# Reading a minibinder interface, one mutation at a time

The starting design is a 66-residue minibinder that lays its second and third helices against the strands and neighboring loops of a DUF302 domain-containing protein from an unclassified Alteromonas. No binding was measured, and all structures and effects described here come from a structure prediction model.

Target: MATPTSQDQDTNSRSNGSRIPSHPSTVKCPAVFEQITIVDNAKLCQAFNKNSTAVMVYHSSSSPSELLAVYRAAHPSLHLHPAINDRNFLSSNDKSTRIIISPDSNGSQIDILVTSPQK

Starting binder: SSEKLKKFIKFFKEQYPGVDEKEIEVDFRWFGDSSGLLLLAARSIARYKRYPFDIDKFEKFLKKLA

Computed backbone of the complex, before any changes:
Amino acid sequence: MATPTSQDQDTNSRSNGSRIPSHPSTVKCPAVFEQITIVDNAKLCQAFNKNSTAVMVYHSSSSPSELLAVYRAAHPSLHLHPAINDRNFLSSNDKSTRIIISPDSNGSQIDILVTSPQK
Amino acid sequence: SSEKLKKFIKFFKEQYPGVDEKEIEVDFRWFGDSSGLLLLAARSIARYKRYPFDIDKFEKFLKKLA
Repeated sequence: MATPTSQDQDTNSRSNGSRIPSHPSTVKCPAVFEQITIVDNAKLCQAFNKNSTAVMVYHSSSSPSELLAVYRAAHPSLHLHPAINDRNFLSSNDKSTRIIISPDSNGSQIDILVTSPQK
Repeated sequence: SSEKLKKFIKFFKEQYPGVDEKEIEVDFRWFGDSSGLLLLAARSIARYKRYPFDIDKFEKFLKKLA
């Protein structure tokens, strides 16, 4: 009787359900998150929702400048803000969409935040 | 608020004494100053800095600020 449940996943679903609201969940890297492009070489994708904000964080072996070029090409309506500490910030006018690109030892960390209006 | 952000940055530096306050301040501005967004900002910084991150400790502190 040592069979998995009817689910494909059994990590953190049974013993630590209370961790989901405060801890991002590891997910398979999607091609698109909240209409925002995820690069093909994305790894270590974690997603969660907190305070009406959908969040994706992932790692890429691509450099920060390469990822900046990708996001500017894919989402030309986002505004590029001045770089600070070699980190880049892209946002929509109302800042409901925010993308942060940071150096990460062997590539980049990408944080994507998409805030829904409060209902 | 500016005061909430200053207190949070002070707390962050207490957890990670070698961190550059100027670097932190910019990141928190980008994420926002609500307690949930400050928590997300702290986690993001800790992740790429490879800091050990105690999410419960940060949440407790942020509740005191509210």

On binder helix 2, W30 and F31 rest against a largely hydrophobic target patch that includes I100, while D27 forms a salt bridge with target R87. On helix 3, binder S44, R47 and Y48 gather around target Q109. Each round mutates the best design so far, called the reference, and is compared with it.

## Round 1: Y48N

What happens when this helix 3 tyrosine becomes a smaller amide?

Result: The design ranks far better and becomes the reference. Y48 hydrogen-bonds to target R87 and lies against S102 and Q109. N48 keeps the bond from its backbone to Q109 and adds side-chain bonds to Q109 and the backbone of target P103. An amide can both donate and accept hydrogen bonds, which probably suits this polar site.

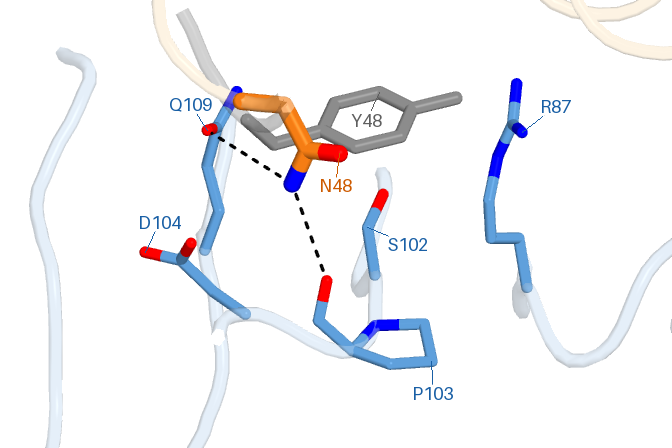
Y48N beside target R87, P103 and Q109, with the old side chain gray, the new one orange and target residues blue. Throughout, dashed lines are the polar contacts of just the one model drawn; some don't hold up in repeat predictions, and the text doesn't count them.

## Round 2: R47L

How does leucine fare in place of arginine on helix 3?

Result: The mutation is predicted to weaken binding and is dropped. R47 hydrogen-bonds to target Q46 and the L44 backbone while touching V57 and Q109. Leucine, shorter and nonpolar, retains only the Q109 contact, suggesting that reach and hydrogen bonding matter here.

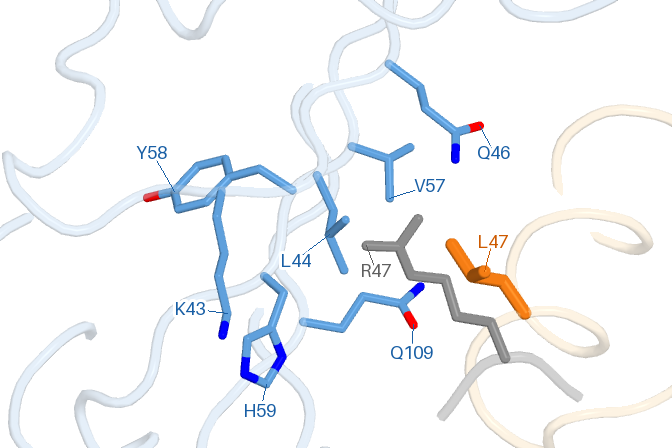
R47L with target L44, Q46, V57 and Q109.

## Round 3: N48S

What if binder position 48 shrinks further, to serine?

Result: This ranks far worse, so N48 stays. Serine only grazes the target, losing the hydrogen bonds to P103 and Q109. It is polar, but apparently too short to bridge them.

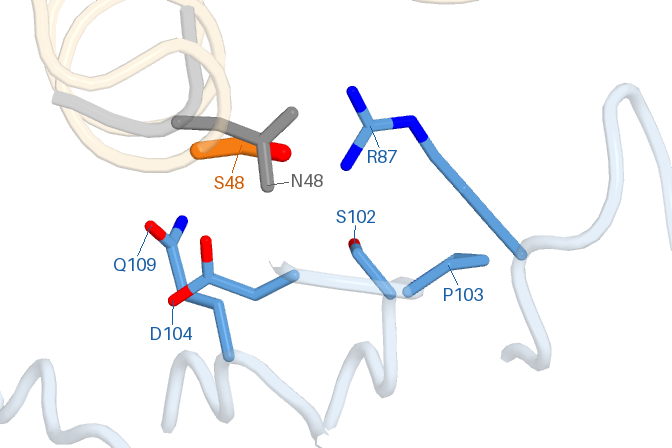
N48S with target S102, P103 and Q109.

## Round 4: L37P

What does proline do early in helix 3?

Result: L37P is computed to be unfavorable and is set aside. Leucine only brushes target T53, R98 and L113, and proline only R98. Elsewhere, the bond from binder W30's backbone to R98 disappears. Proline lacks a backbone NH and may disturb the helix.

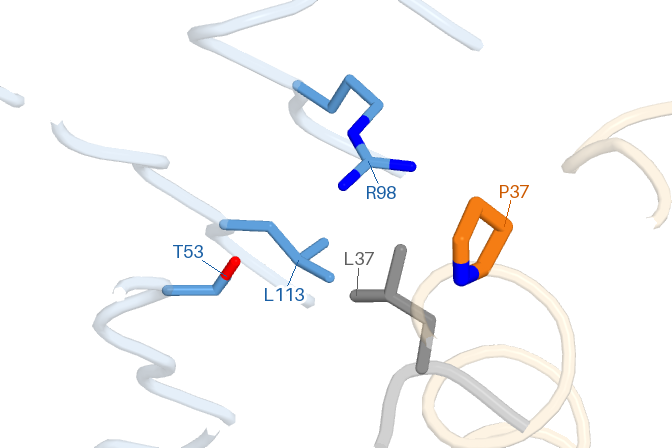
L37P with target T53, R98 and L113.

## Round 5: K22R

Does exchanging one positive side chain for another matter on helix 2?

Result: The variant ranks worse and is not kept. Both residues make only glancing contact with target N85, which explains little. Farther away, binder N48 loses a hydrogen bond to target Q109, and binder E59 its salt bridge with target K50.

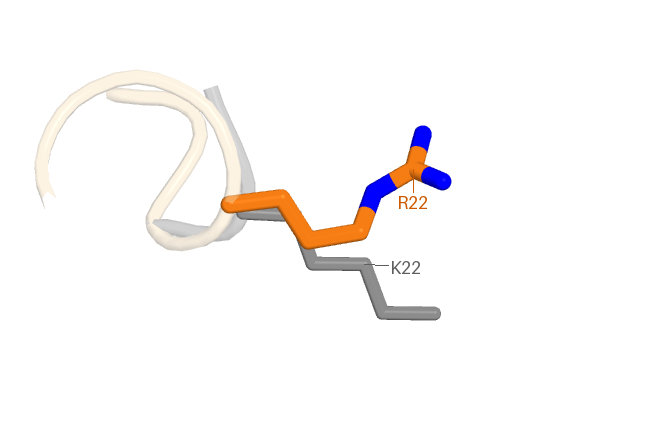
K22R, with no target residue close enough to be drawn.

## Round 6: R43M

What follows when methionine replaces this helix 3 arginine?

Result: Binding is predicted to weaken, so R43 remains. Methionine keeps the contact with target P24 and adds F48, but gives up the hydrogen bond to Q46. Binder W30 also slips away from target R87 and I100, so the cost may not be purely local.

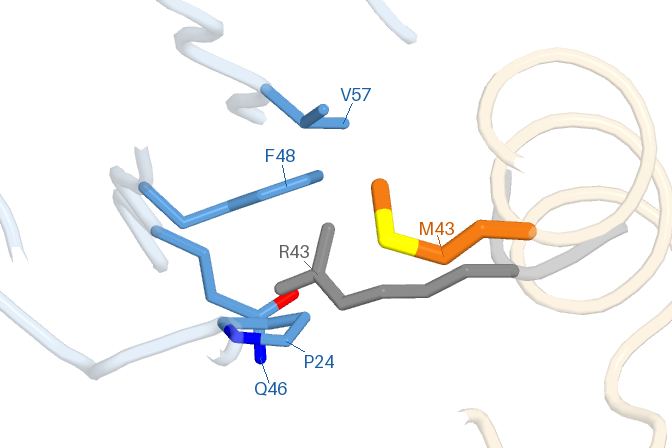
R43M with target P24, Q46 and F48.

## Round 7: R50K

How does lysine compare with arginine in the loop after helix 3?

Result: Lysine ranks worse, leaving the reference unchanged. It preserves the salt bridge with target D104 but loses the hydrogen bond to S105. Arginine's broad guanidinium group seems better able to serve both partners.

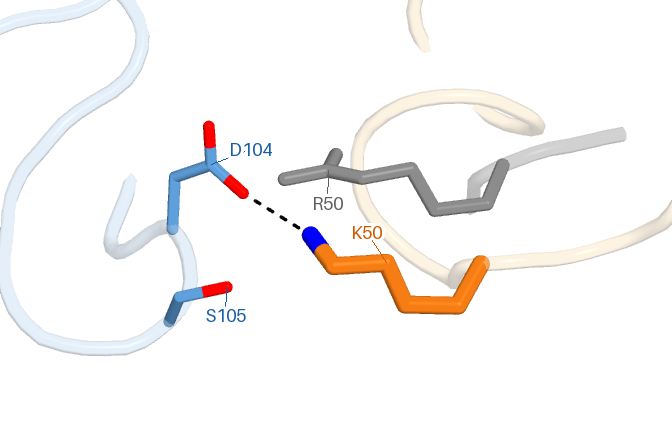
R50K with target D104 and S105.

## Round 8: S34D

What is the effect of a negative charge in the loop before helix 3?

Result: The effect is computed to be unfavorable, and S34 stays. Neither residue holds a lasting contact with the target, so any explanation is tentative. Binder W30 loses touch with target R87 and I100, and binder K49 approaches the similarly charged R87, hinting at a shifted fit.

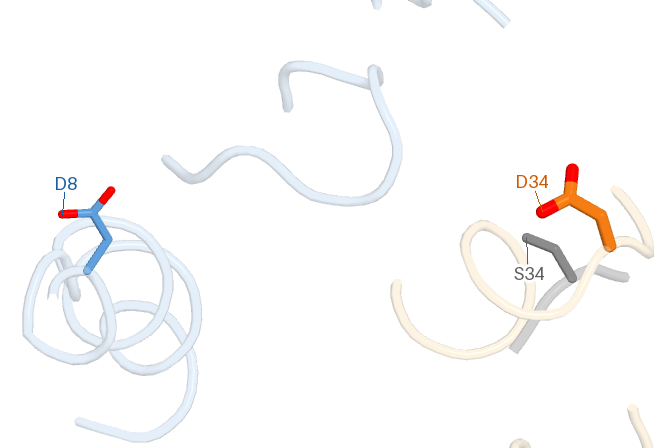
S34D with target D8.

## Round 9: L40A

What happens when this helix 3 leucine is trimmed to alanine?

Result: L40A is predicted to strengthen binding and joins Y48N in the reference. Alanine still touches target F48 and V55, as leucine does, and binder R47 gains contact with target Y58. The smaller side chain may let the helix settle more comfortably against the strands.

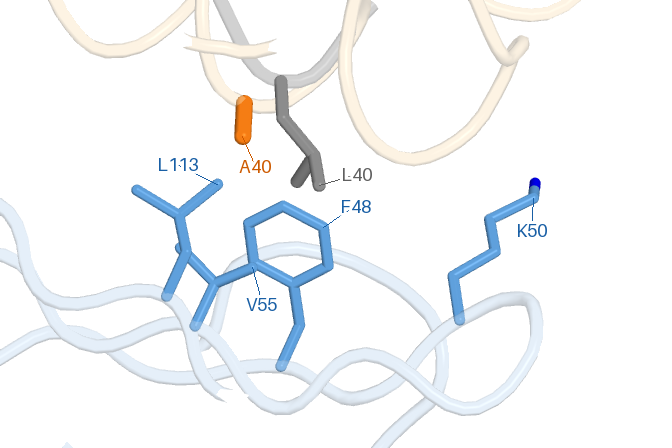
L40A with target F48, V55 and L113.

## Round 10: D27Y

How does tyrosine fare in place of aspartate on helix 2?

Result: The design ranks far worse and is discarded. Tyrosine hydrogen-bonds to target R87 and leans against it, but cannot form aspartate's salt bridge. Binder E23 pairs with R87 instead, while binder W30 leaves target I84, R87 and I100 for H81 and S91. Lost charge and added bulk probably both contribute.

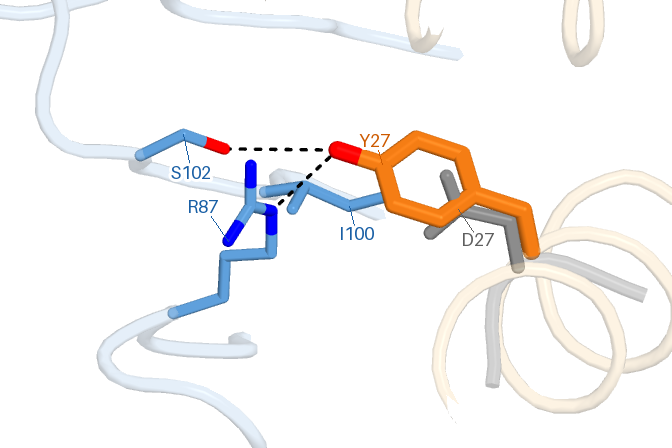
D27Y with target R87, I100 and S102.

## Round 11: G36E

What does glutamate do in place of glycine early in helix 3?

Result: The ranking is essentially unchanged, and G36 is retained. Glycine only skims the target, whereas glutamate hydrogen-bonds to target N51 and touches T53. The cost of restraining and desolvating a flexible, charged side chain may offset these contacts.

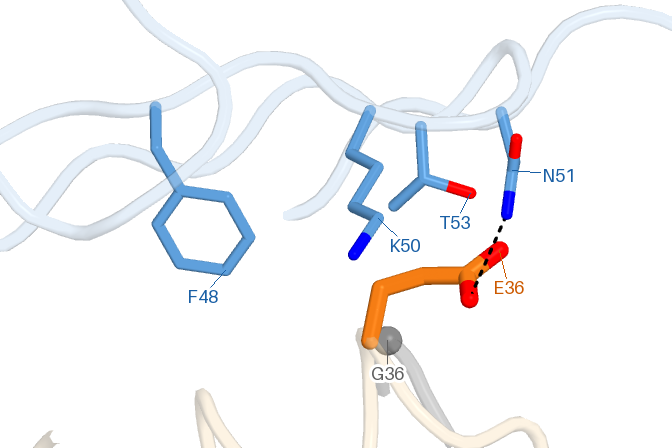
G36E with target F48, K50, N51 and T53.

## Round 12: D27P

What about proline at binder position 27?

Result: Proline is computed to be unfavorable, so D27 stays. The salt bridge with target R87 dwindles to a faint contact, and proline may also strain helix 2. Both replacements of D27 remove its charge, supporting a role for that pairing.

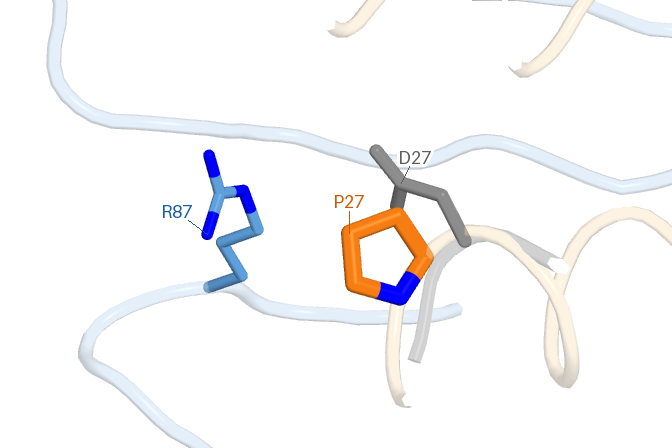
D27P with target R87.

## Round 13: E59Q

What changes when this helix 4 glutamate becomes a neutral amide?

Result: Predicted binding stays about level, and E59 is kept. Glutamine loses the salt bridge with target K50 and merely brushes H23. That bridge appears to contribute little.

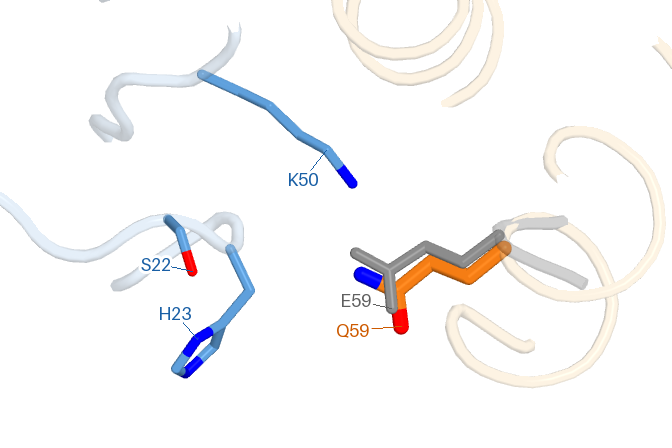
E59Q with target S22, H23 and K50.

## Round 14: L37E

How does glutamate compare with leucine at position 37 of helix 3?

Result: Glutamate ranks better and is carried into the reference. Leucine, which by now rests against target T53, gives way to a salt bridge with target R98. Binder L39 also gains contact with target F48. Glutamate probably helps by supplying a complementary charge while, unlike proline, remaining comfortable in a helix.

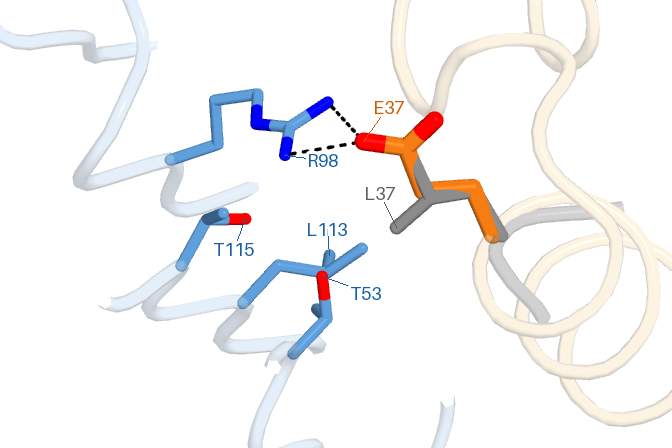
L37E with target T53, R98 and L113.

## Round 15: G36E

What does G36E do with E37 now beside it on helix 3?

Result: Again the ranking scarcely moves, and glycine stays. In this reference, the G36 backbone already hydrogen-bonds to target N51. Glutamate bonds to N51 through its side chain and touches T53, perhaps just trading one interaction for a comparable one.

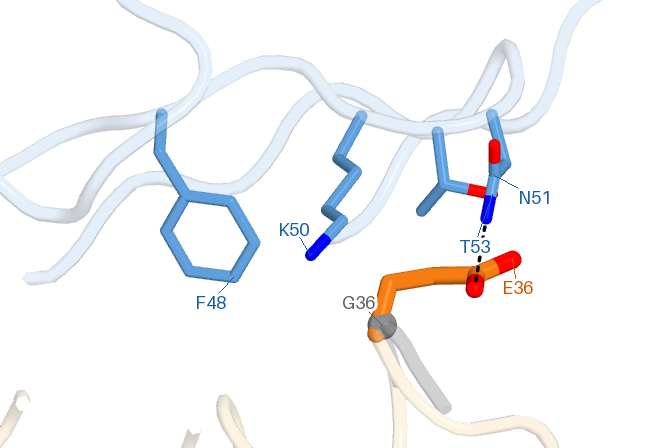
G36E with target K50, N51 and T53.

## Round 16: W30A

What happens when the helix 2 tryptophan is cut back to alanine?

Result: The mutation is computed to be roughly neutral and is not adopted. Alanine retains target I84 and F89 but loses R87 and I100. Binder E23, V26 and D27 gain contacts with target N85, which may compensate. This also cautions against blaming earlier setbacks on W30's lost contacts alone.

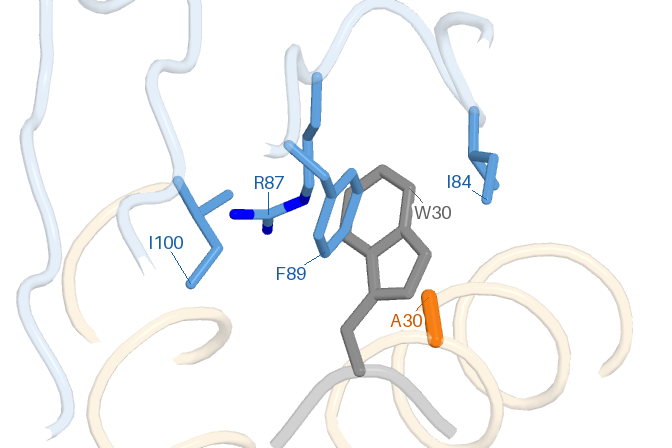
W30A with target I84, R87, F89 and I100.

## Round 17: E23D

Does shortening this acidic side chain on helix 2 matter?

Result: The two designs rank about equally, so E23 remains. Glutamate only grazes target R87, while aspartate hydrogen-bonds to target N85, a new bond that brings no evident advantage.

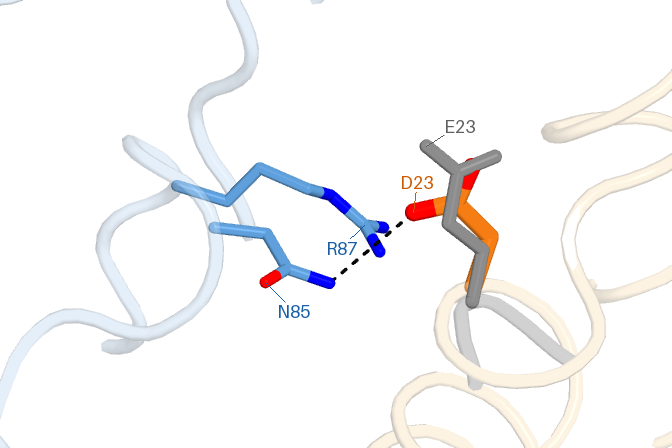
E23D with target N85 and R87.

## The final design

The best design overall carries Y48N, L40A and L37E. It ranks far better than the start, and its interface is predicted with confidence.

Final binder: SSEKLKKFIKFFKEQYPGVDEKEIEVDFRWFGDSSGELLAAARSIARNKRYPFDIDKFEKFLKKLA

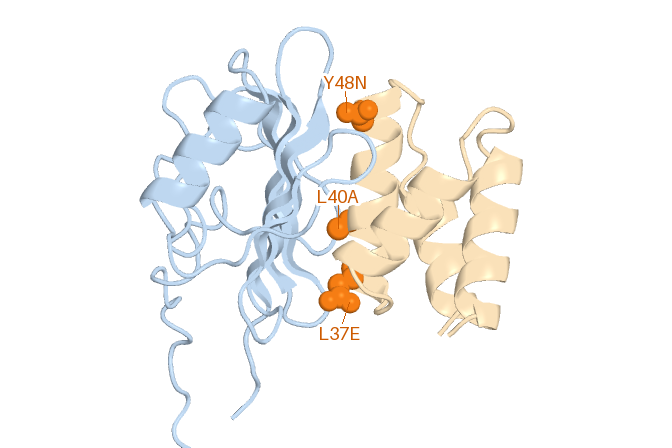
The final complex, with the target pale blue, the binder pale orange and side chains that differ from the start as orange spheres.

## What this target wants from a binder

The predictions favor precisely matched polar side chains. Asparagine at binder position 48, bridging target P103 and Q109, gives the largest gain. Acidic residues at binder positions 27 and 37 suit target R87 and R98. Arginine is preferred to the alternatives tried at binder 43, beside target P24, at 47, reaching target L44 and Q46, and at 50, engaging target D104 and S105.

Against target F48 and V55, the predictions favor a small side chain at binder position 40. Binder F31 and S44 also sit in the modelled interface but are untested, while the bulk of W30 appears dispensable. Extra hydrogen bonds from binder 23 or 36, and the charge at 59, make little difference.

The predictions argue against proline at binder 27 or 37, tyrosine at 27, and serine or tyrosine at 48. They also disfavor K22R and S34D, showing that even positions with little target contact cannot be assumed free to change.